# Substitutions in an antibody Fv designed against a TerB family protein

The target is a TerB family tellurite resistance protein from Capnocytophaga.

Target sequence: MMTDRKQLLLDLILLRGKTQDIKKELSKYSWDSVSPIVKIDTQSMIFVLTKYIKGEISTDELEEWANLVECRDDIEIPSLIQEFIFELANPEINGDITKKKVNDYVKALECENI

Starting Fv, numbered sequentially along each chain: VH: QVQLQESGPGLVKPSETLSLTCTVSGFSISLYYWHWVRQAPGKGLEWLGVISSDGTTNYNTPFTSRLTISVDTSKNQFSLKLSSVTAADTAVYYCAREYLTYFDHWGQGTLVTVSS VL: EIVLTQSPDFQSVTPKEKVTITCRASQSVDGFLHWYQQKPDQSPKLLIKHASLLHSGIPSRFSGSGSGTDFTLTINSLEAEDAATYYCQQGLDYPYTFGQGTKLEIK

Folding the sequences together gives this model.
């Protein structure tokens, strides 16, 4: 059902539940859509980054989330958010994930949202 | 524009349960963190607890046995229950939204008096 | 629990003067220290976030500084409308905590 897939994608975007469980449920849907079903926006991105800043998710969990989101064609990702997701998904290229780096991302997102 | 408004009885008898609801408008309660803070007359601000939209809670230590915070995403509301109240629980109760560890929006506050 | 101690508890000040309020944390809160203004019978109002960032719509006479354990709120040219109680709040760890408050009155 499109409603069920959309809800699972929203849960992934907002990191509601364990990424492994969401990934398993999403695997039940065919990989054939070229148009996005959902969009990750500034407030959703900041919410996930806040989970990291508050210590609710680990560096590894944030990296895993970024990889899962980046790999999906059914999630629309605005260009600035895509840049930060790419950096979070590739710490070997872009340097280790730290609270300072994540705070800098939040500040940049807030400036663009003005 | 995000707005929060507390509602509930202003008078509660000792040993009973204080029950309040915060209604959120202009923003989905499915994001961020939602708090209760109180202020006894003439006193400072006291943090009570928080709920995330997924139902995860954290309570200030003195209240862990008496406090329940819940969320109803379908009504865009979150609620406070404080059991076994005494006169020491007389306060103005605020609901607030946390954004990046600070409280950027507050309700107007509601006075709850615990009295016989 | 992280205790925040404000100084002074109370200050009566002349308009146009510079006012400094301090907040000292019992352990490092990094930059997760925020300042609020509360006027009688009103909700707290956010002034400064993350130690030094001015919140939208707040007059530029307000500024904040510090990191770690020692933080300062400054009002550069006090106005009559600034008579209020000021609170610091840490957002590093639960339980979130507030300072005891600093009451400013205008002479």
């Amino acid at each position: 059902m499109m409603t069920d897939r959309k809800q699972l994608l929203l849960d992934l975007i907002l990191l509601r539940g364990k990424t492994q469980d969401i990934k398993k449920e999403l695997s039940k849907y065919s990989w054939d859509s070229v148009s996005p079903i959902v969009k990750i926006d500034t407030q959703s991105m900041i919410f996930v980054l806040t989970k990291y800043i508050k210590g609710e998710i680990s560096t590894d969990e944030l990296e895993e989330w970024a990889n899962l989101v980046e790999c999906r064609d059914d999630i629309e990702i605005p260009s600035l958010i895509q840049e930060f997701i790419f950096e979070l998904a590739n710490p070997e290229i872009n340097g280790d994930i730290t609270k300072k780096k994540v705070n800098d991302y939040v500040k940049a997102l807030e400036c663009e949202n003005i | 524009q995000v707005q929060l408004q507390e509602s509930g009885p202003g008078l509660v008898k000792p040993s009973e349960t204080l029950s309040l609801t915060c209604t959120v408008s202009g923003f989905s309660i499915s994001l961020y963190y939602w708090h209760w803070v109180r202020q006894a007359p003439g006193k400072g601000l006291e943090w009570l607890g928080v709920i995330s939209s997924d139902g995860t809670t954290n309570y200030n230590t003195p209240f862990t046995s008496r406090l329940t915070i819940s969320v109803d995403t379908s009504k865009n509301q979150f609620s406070l229950k404080l059991s076994s109240v005494t006169a020491a629980d007389t306060a103005v109760y605020y609901c607030a939204r946390e954004y990046l560890t600070y409280f950027d929006h507050w309700g107007q506050g509601t006075l709850v008096t615990v009295s016989s | 629990e992280i205790v925040l101690t404000q100084s002074p508890d109370f200050q009566s000040v002349t308009p146009k003067e510079k006012v400094t309020i301090t907040c000292r944390a019992s352990q490092s809160v990094d930059g997760f220290l925020h300042w609020y203004q509360q006027k009688p019978d009103q909700s707290p109002k956010l002034l400064i976030k993350h130690a030094s960032l001015l919140h939208s719509g707040i007059p530029s006479r307000f500024s904040g500084s510090g990191s770690g354990t020692d933080f300062t709120l400054t009002i550069n040219s006090l106005e009559a409308e600034d008579a209020a109680t000021y609170y610091c709040q840490q957002g590093l760890d639960y339980p979130y905590t507030f300072g005891q408050g600093t009451k400013l009155e205008i002479k």

All structures and changes in binding described here are computational predictions, not laboratory measurements.

## 1. Heavy S30D with light F32Y

In the presence of heavy S30D and light F32Y, predicted binding appears greatly diminished. In the parent, the starting Fv, heavy Ser30 makes a backbone hydrogen bond with target Arg16, and light Phe32 rests against target Ile53. The variant adds a charge at one site and a hydroxyl at the other, but it cannot be placed reliably on the target, so the cause is unclear. The parent is kept.

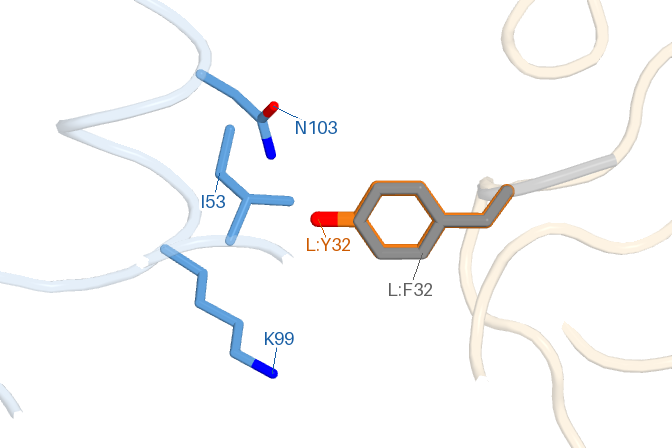
Light F32Y is laid onto the parent's pose near target Ile53, Lys99 and Asn103, with the old side chain gray, the new one orange and target residues blue. Each close-up shows one of several predicted models, with close polar atoms joined by dashes; some don't hold up in repeat predictions, and the text doesn't count them.

## 2. Heavy S30R/L31E/S52F

For binding to the target, heavy S30R/L31E/S52F is predicted to be very harmful, and the parent stands. No dependable complex emerges. Judging from the parent, heavy Arg30 would approach the like charge of target Arg16, while heavy Glu31 would put a carboxylate where leucine meets nonpolar target Leu14 and Phe47. Heavy Phe52 adds bulk where serine only grazes target Phe47.

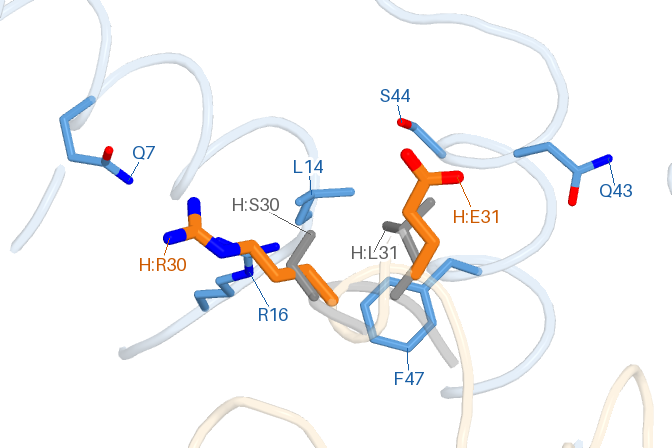
Heavy L31E and S30R are laid onto the parent's pose near target Leu14, Arg16 and Phe47.

## 3. Heavy Y32W/S52H

The heavy Y32W/S52H variant is modelled as a strongly affinity-reducing change and is dropped. In the parent, heavy Tyr32 hydrogen-bonds to target Gln43 and lies against target Ile46 and Phe47, with heavy Ser52 at the edge of the same phenylalanine. Two larger rings may crowd this patch, although the variant's position is too uncertain to tell.

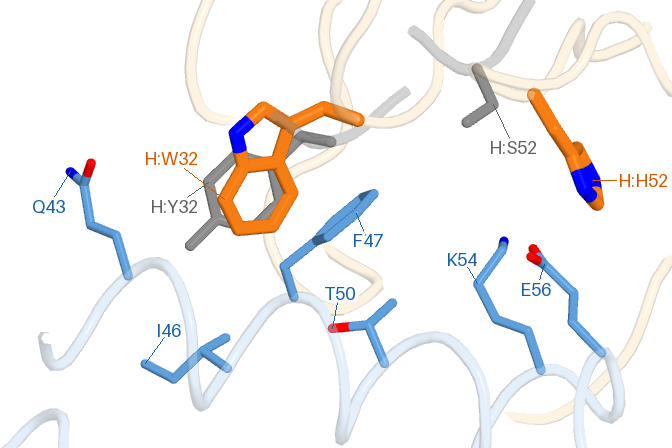
Heavy Y32W and S52H are shown with target Gln43, Ile46 and Phe47.

## 4. Heavy S30Q/E98Y

With heavy S30Q/E98Y present, computed binding appears much weaker, so the parent remains. Heavy Glu98 forms a salt bridge with target Lys54, which a neutral tyrosine cannot reproduce. That loss is a plausible cause, but the bound arrangement is unresolved, and heavy Gln30, at the site next to target Arg16, may contribute.

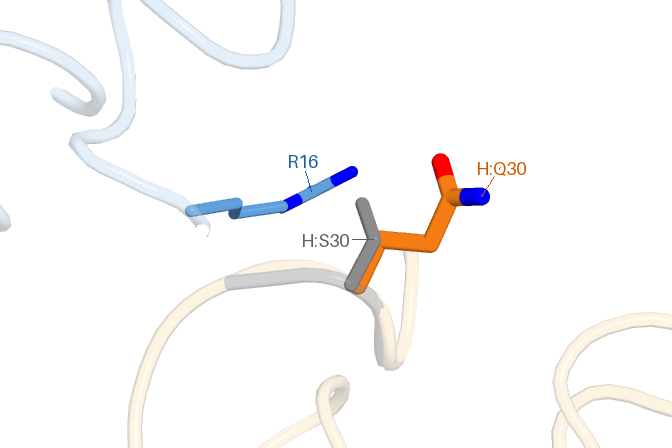
Heavy S30Q is laid onto the parent's pose beside target Arg16.

## 5. Heavy Y32H/Y99R

For predicted binding, heavy Y32H/Y99R is severely detrimental, and neither substitution is kept. Both parent tyrosines contact target Ile46, and heavy Tyr99 also hydrogen-bonds to target Glu110. Arginine could in principle pair with that glutamate, yet no credible binding mode is found. Reduced aromatic cover over the nonpolar surface may outweigh any attraction between charges.

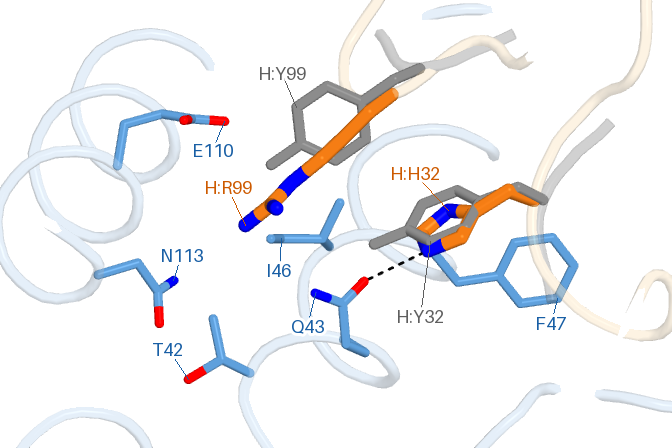
Heavy Y32H and Y99R are shown with target Gln43, Ile46, Phe47 and Glu110.

## 6. Heavy S30D/Y99K

The heavy S30D/Y99K variant is expected to reduce affinity sharply, leaving the parent in place. Lysine offers target Glu110 an opposite charge but lacks the ring with which heavy Tyr99 covers target Ile46. Aspartate likewise complements target Arg16 on paper. Neither pairing can be confirmed, because the Fv finds no well-defined position.

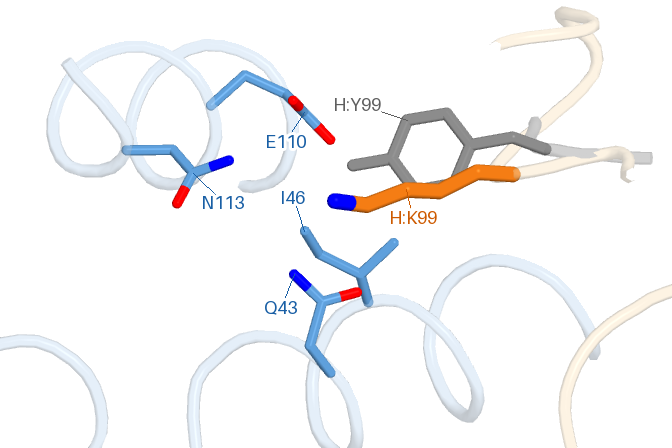
Heavy Y99K is shown with target Gln43, Ile46 and Glu110.

## 7. Heavy S30Y/L100K with light Y96L

In the presence of heavy S30Y/L100K and light Y96L, modelled binding appears far weaker, and the parent is retained. With no trustworthy structure for the variant, the reasons must be inferred. Lysine brings charge to where heavy Leu100 meets hydrophobic target Ile46 and Val106, light Leu96 lacks the hydroxyl that bonds to target Lys54, and heavy Tyr30 adds bulk near target Arg16.

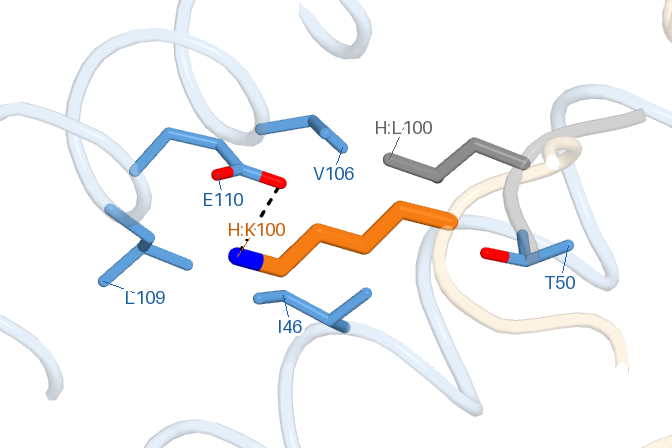
Heavy L100K is shown with target Ile46, Thr50 and Val106.

## 8. Heavy S30T/Y32I/L100D

For binding to the target, heavy S30T/Y32I/L100D is computed to be highly damaging and is discarded. Its placement is also uncertain. Threonine is chemically close to serine, but heavy Ile32 cannot supply tyrosine's hydrogen bonds to target Gln43. Heavy Asp100 would probably pay a steep price for shedding water beside target Ile46 and Val106.

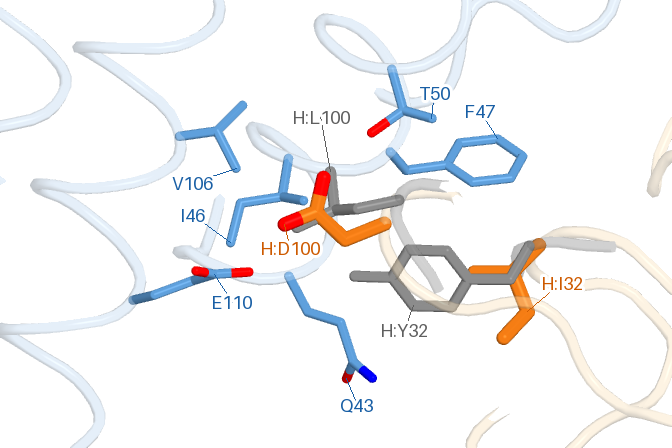
Heavy L100D and Y32I are shown with target Gln43, Ile46, Phe47 and Val106.

## 9. Heavy L100Y with light L53E

The variant combining heavy L100Y and light L53E is a predicted affinity-enhancing change and becomes the parent. Heavy Tyr100 keeps leucine's contacts with target Ile46 and Val106, extends to target Thr50 and Ile53, and hydrogen-bonds to target Asn103. A ring with a polar tip seems suited to this largely nonpolar helical surface.

Light Leu53 only brushed target Lys107, and the glutamate replacing it sits near the like charge of target Glu110. Heavy Tyr32 also loses a hydrogen bond to target Gln43. The contacts point toward the new tyrosine as the source of the gain, but the two effects are not separated.

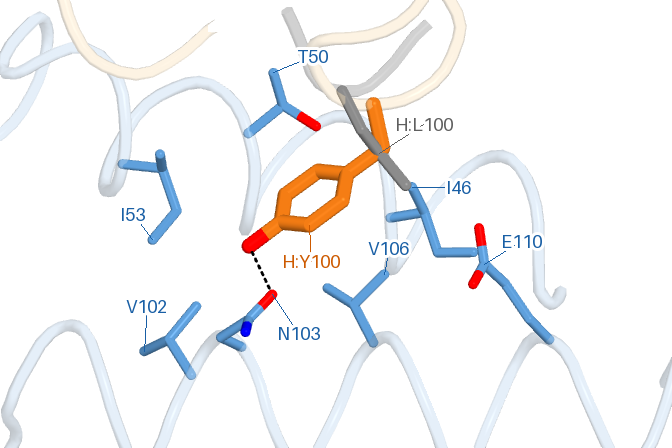
Heavy L100Y is shown with target Ile46, Thr50, Ile53, Asn103 and Val106.

## 10. Heavy Y99W/T101D with light Y96D

With heavy Y99W/T101D and light Y96D, predicted binding appears diminished, and variant 9 remains the parent. Heavy Trp99 keeps the contact with target Ile46, reaches target Gln43 and bonds to target Glu110. Neither aspartate steadily engages the target, whereas heavy Thr101 had skimmed target Ile53. The hydrogen bonds from light Tyr96 and Tyr94 to target Lys54 disappear, which may explain the decline.

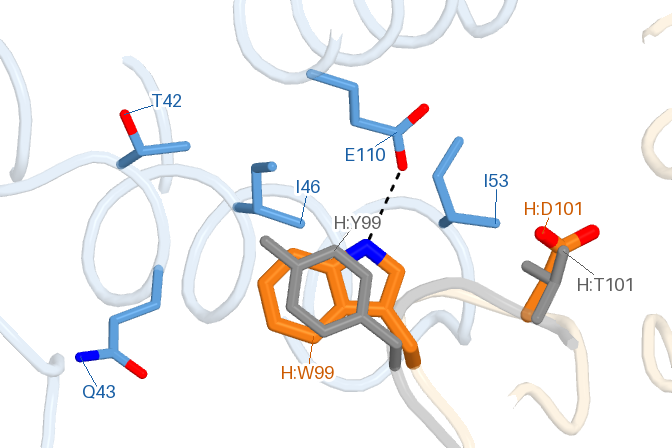
Heavy Y99W and T101D are shown with target Gln43, Ile46, Ile53 and Glu110.

## 11. Heavy L31I/Y100L

For modelled binding, heavy L31I/Y100L is beneficial, and both substitutions pass into the new parent. Heavy Ile31 stays against target Leu14 and Phe47 and adds target Gln43. The restored heavy Leu100 touches only target Thr50 and Val106, giving up the bond to target Asn103.

Elsewhere, light Glu53 forms a salt bridge with target Lys107, and heavy Tyr32 and Tyr99 gain hydrogen bonds to target Gln43 and Glu110, respectively. These adjustments may compensate for leucine's smaller footprint.

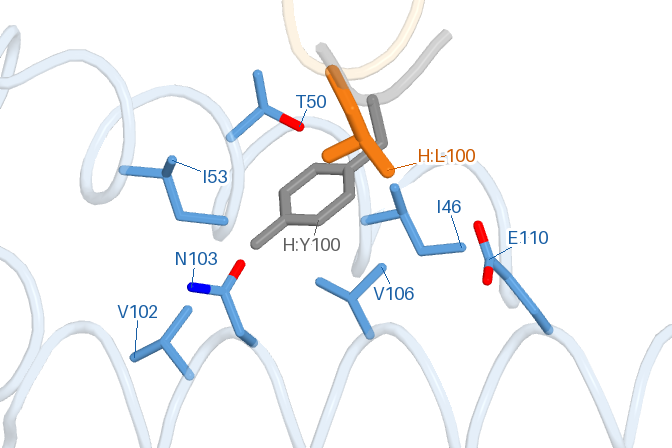
Heavy Y100L is shown with target Thr50, Ile53, Asn103 and Val106.

## 12. Heavy Y32F/L100Y with light L92D

The variant carrying heavy Y32F/L100Y and light L92D is computed to enhance affinity and takes over as parent. Heavy Tyr100 again spans target Ile46, Thr50, Ile53 and Val106 and bonds to target Asn103. Heavy Phe32 leaves target Ile46 and loses the hydrogen bond to target Gln43, yet still lies against that glutamine and target Phe47, so the hydroxyl seems dispensable here.

Light Asp92 just reaches target Lys99, where leucine made no lasting contact. Heavy Tyr102 replaces heavy Tyr99 in bonding to target Glu110. No single substitution can be credited.

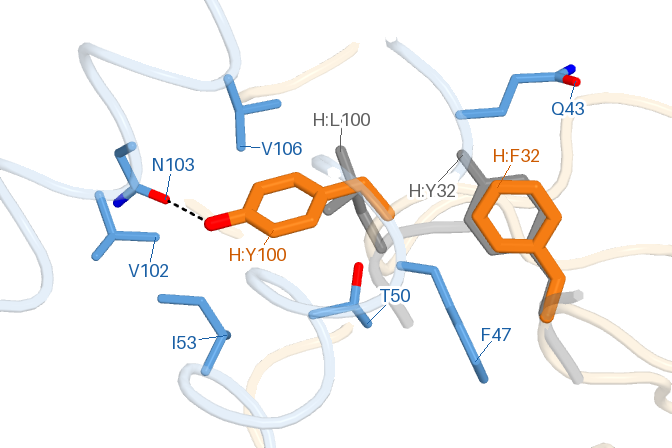
Heavy L100Y and Y32F are shown with target Gln43, Phe47, Thr50, Ile53 and Asn103.

## 13. Heavy I31L/Y100L with light H55M

In the presence of heavy I31L/Y100L and light H55M, computed binding appears reduced, so variant 12 stays the parent. Heavy Leu100 gives up target Ile46, Ile53 and Asn103, and heavy Ser30 loses a hydrogen bond to target Arg16. Heavy Leu31 still covers target Leu14 and Phe47, while light residue 55 has no stable contact in either form. The lost ring may matter, although variant 11 accommodates leucine among different neighbors.

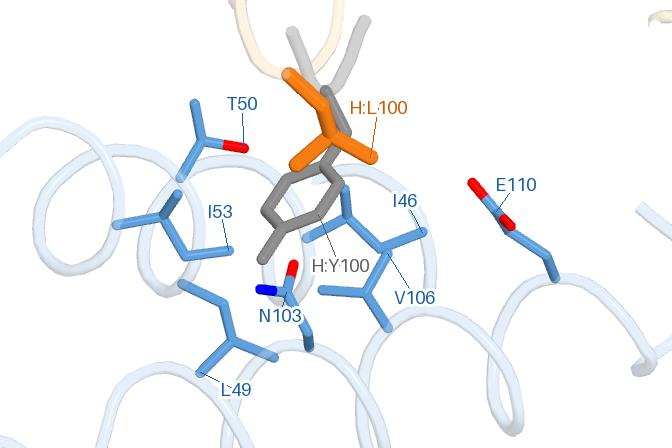
Heavy Y100L is shown with target Ile46, Thr50, Ile53 and Asn103.

## 14. Heavy Y100L with light E53L

For binding to the target, heavy Y100L with light E53L is predicted to be very harmful, and the parent is unchanged. Heavy Leu100 contacts target Ile46, Thr50, Val106 and Glu110 but no longer target Ile53 or Asn103. Light Leu53 merely grazes target Lys107, against which the glutamate rested. A new salt bridge between light Asp92 and target Lys99 is apparently insufficient compensation. The contacts do not fully explain so large a loss.

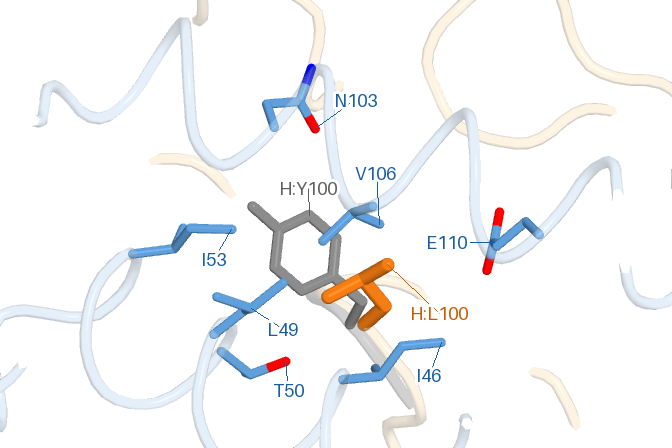
Heavy Y100L is shown with target Ile46, Ile53, Asn103, Val106 and Glu110.

## 15. Heavy I31L/E98D with light E53L

The variant with heavy I31L/E98D and light E53L is modelled as roughly affinity-neutral and is not adopted. Heavy Leu31 covers target Leu14 and Phe47 as isoleucine does, and the shorter heavy Asp98 preserves the salt bridge to target Lys54. Light Leu53 trades target Lys107 for target Cys111 and removes the like charge near target Glu110.

Because heavy I31L and light E53L are tolerated here, heavy Y100L becomes the likelier cost in variants 13 and 14, though offsetting effects remain possible.

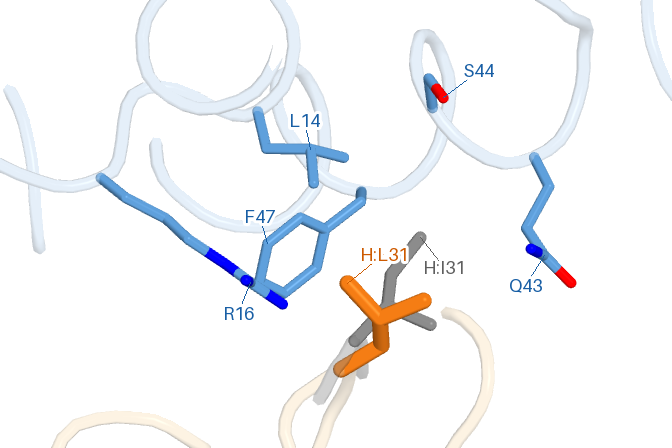
Heavy I31L is shown with target Leu14, Gln43 and Phe47.

## 16. Heavy I31W/T101Y with light Y96D

With heavy I31W/T101Y and light Y96D present, predicted binding appears greatly diminished, and the parent is kept. Heavy Trp31 adds target Gln43 and Ser44 to isoleucine's contacts, and heavy Tyr101 settles against target Ile53 and Lys54, where threonine hardly engaged. However, light Asp96 loses the hydrogen bond to target Lys54, and heavy Ser30 loses its backbone bond with target Arg16. Extra packing seems a poor replacement for these polar interactions.

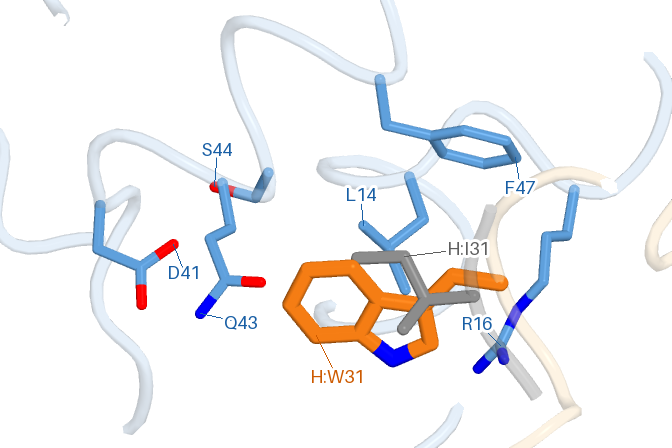
Heavy I31W is shown with target Leu14, Arg16, Gln43, Ser44 and Phe47.

## 17. Light E53K/Y94R

For computed binding, light E53K/Y94R is strongly unfavorable, and the parent stands. Light Tyr94 hydrogen-bonds to target Lys54, whereas arginine puts a positive charge beside that lysine and probably repels it. Light Lys53 gives up the contact with target Lys107 and only skims target Glu110 and Cys111, so the charge reversal yields no salt bridge.

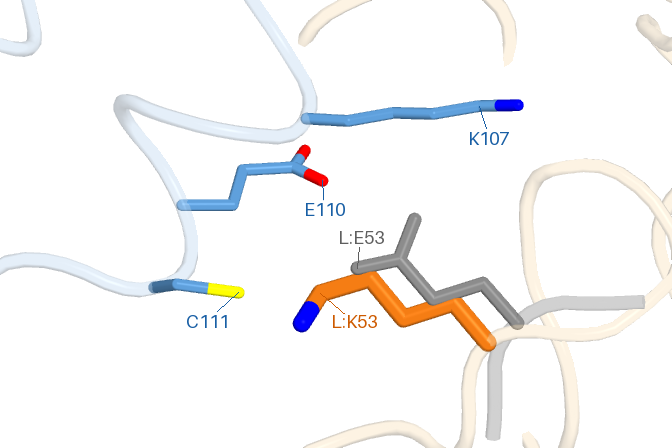
Light E53K is shown with target Lys107, Glu110 and Cys111.

## 18. Heavy R97H with light F32T

The variant pairing heavy R97H with light F32T is an approximately affinity-neutral change in the prediction and is not carried forward. Heavy Arg97 has only a glancing contact with target Gln43, while light Phe32 rests on target Ile53 and Asn103. Neither replacement holds a contact. These positions may be peripheral, or new packing of heavy Ile31 on target Gln43 and light Tyr94 on target Lys54 may compensate.

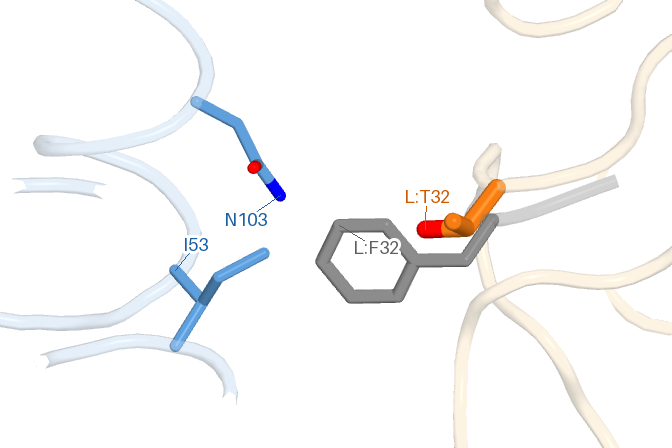
Light F32T is shown with target Ile53 and Asn103.

## The resulting design

The best design is variant 12, which differs from the start by heavy L31I/Y32F/L100Y and light L53E/L92D. Its predicted binding is far better than that of the starting Fv, and its interface is modelled with confidence.

Final sequence: VH: QVQLQESGPGLVKPSETLSLTCTVSGFSISIFYWHWVRQAPGKGLEWLGVISSDGTTNYNTPFTSRLTISVDTSKNQFSLKLSSVTAADTAVYYCAREYYTYFDHWGQGTLVTVSS VL: EIVLTQSPDFQSVTPKEKVTITCRASQSVDGFLHWYQQKPDQSPKLLIKHASELHSGIPSRFSGSGSGTDFTLTINSLEAEDAATYYCQQGDDYPYTFGQGTKLEIK

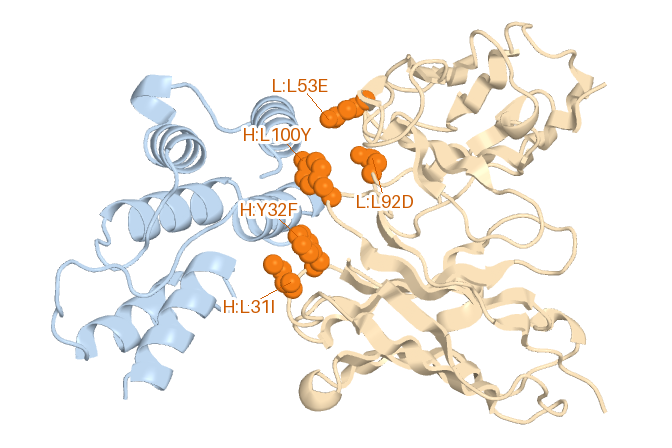
The whole final complex is shown with the target pale blue, the binder pale orange and the side chains that differ from the start as orange spheres.

## What the target wants from a binder

The predictions favor nonpolar and aromatic cover for the target's helical face. This means isoleucine or leucine at heavy 31 against target Leu14 and Phe47, phenylalanine or tyrosine at heavy 32 against target Gln43 and Phe47, and heavy Tyr99 over target Ile46. In the final setting they lean toward tyrosine at heavy 100, which combines broad packing with a hydrogen bond to target Asn103, although leucine serves in another combination.

They also favor a polar surround for target Lys54, with an acid at heavy 98 and hydroxyls from light Tyr94 and Tyr96. Heavy Tyr33 lies against this lysine and bonds to target Glu56. Heavy Ser30 bonds to target Arg16, while heavy Tyr102 and light His50 bond to target Glu110.

The disfavored variants put charges at heavy 31, 99 or 100, replace heavy Ser30, strip target Lys54 of its partners or set a positive charge beside it. Each of these changes comes with other substitutions, so the cautions are inferences. Added bulk or a new salt bridge does not ensure better predicted binding when established contacts are lost along the way.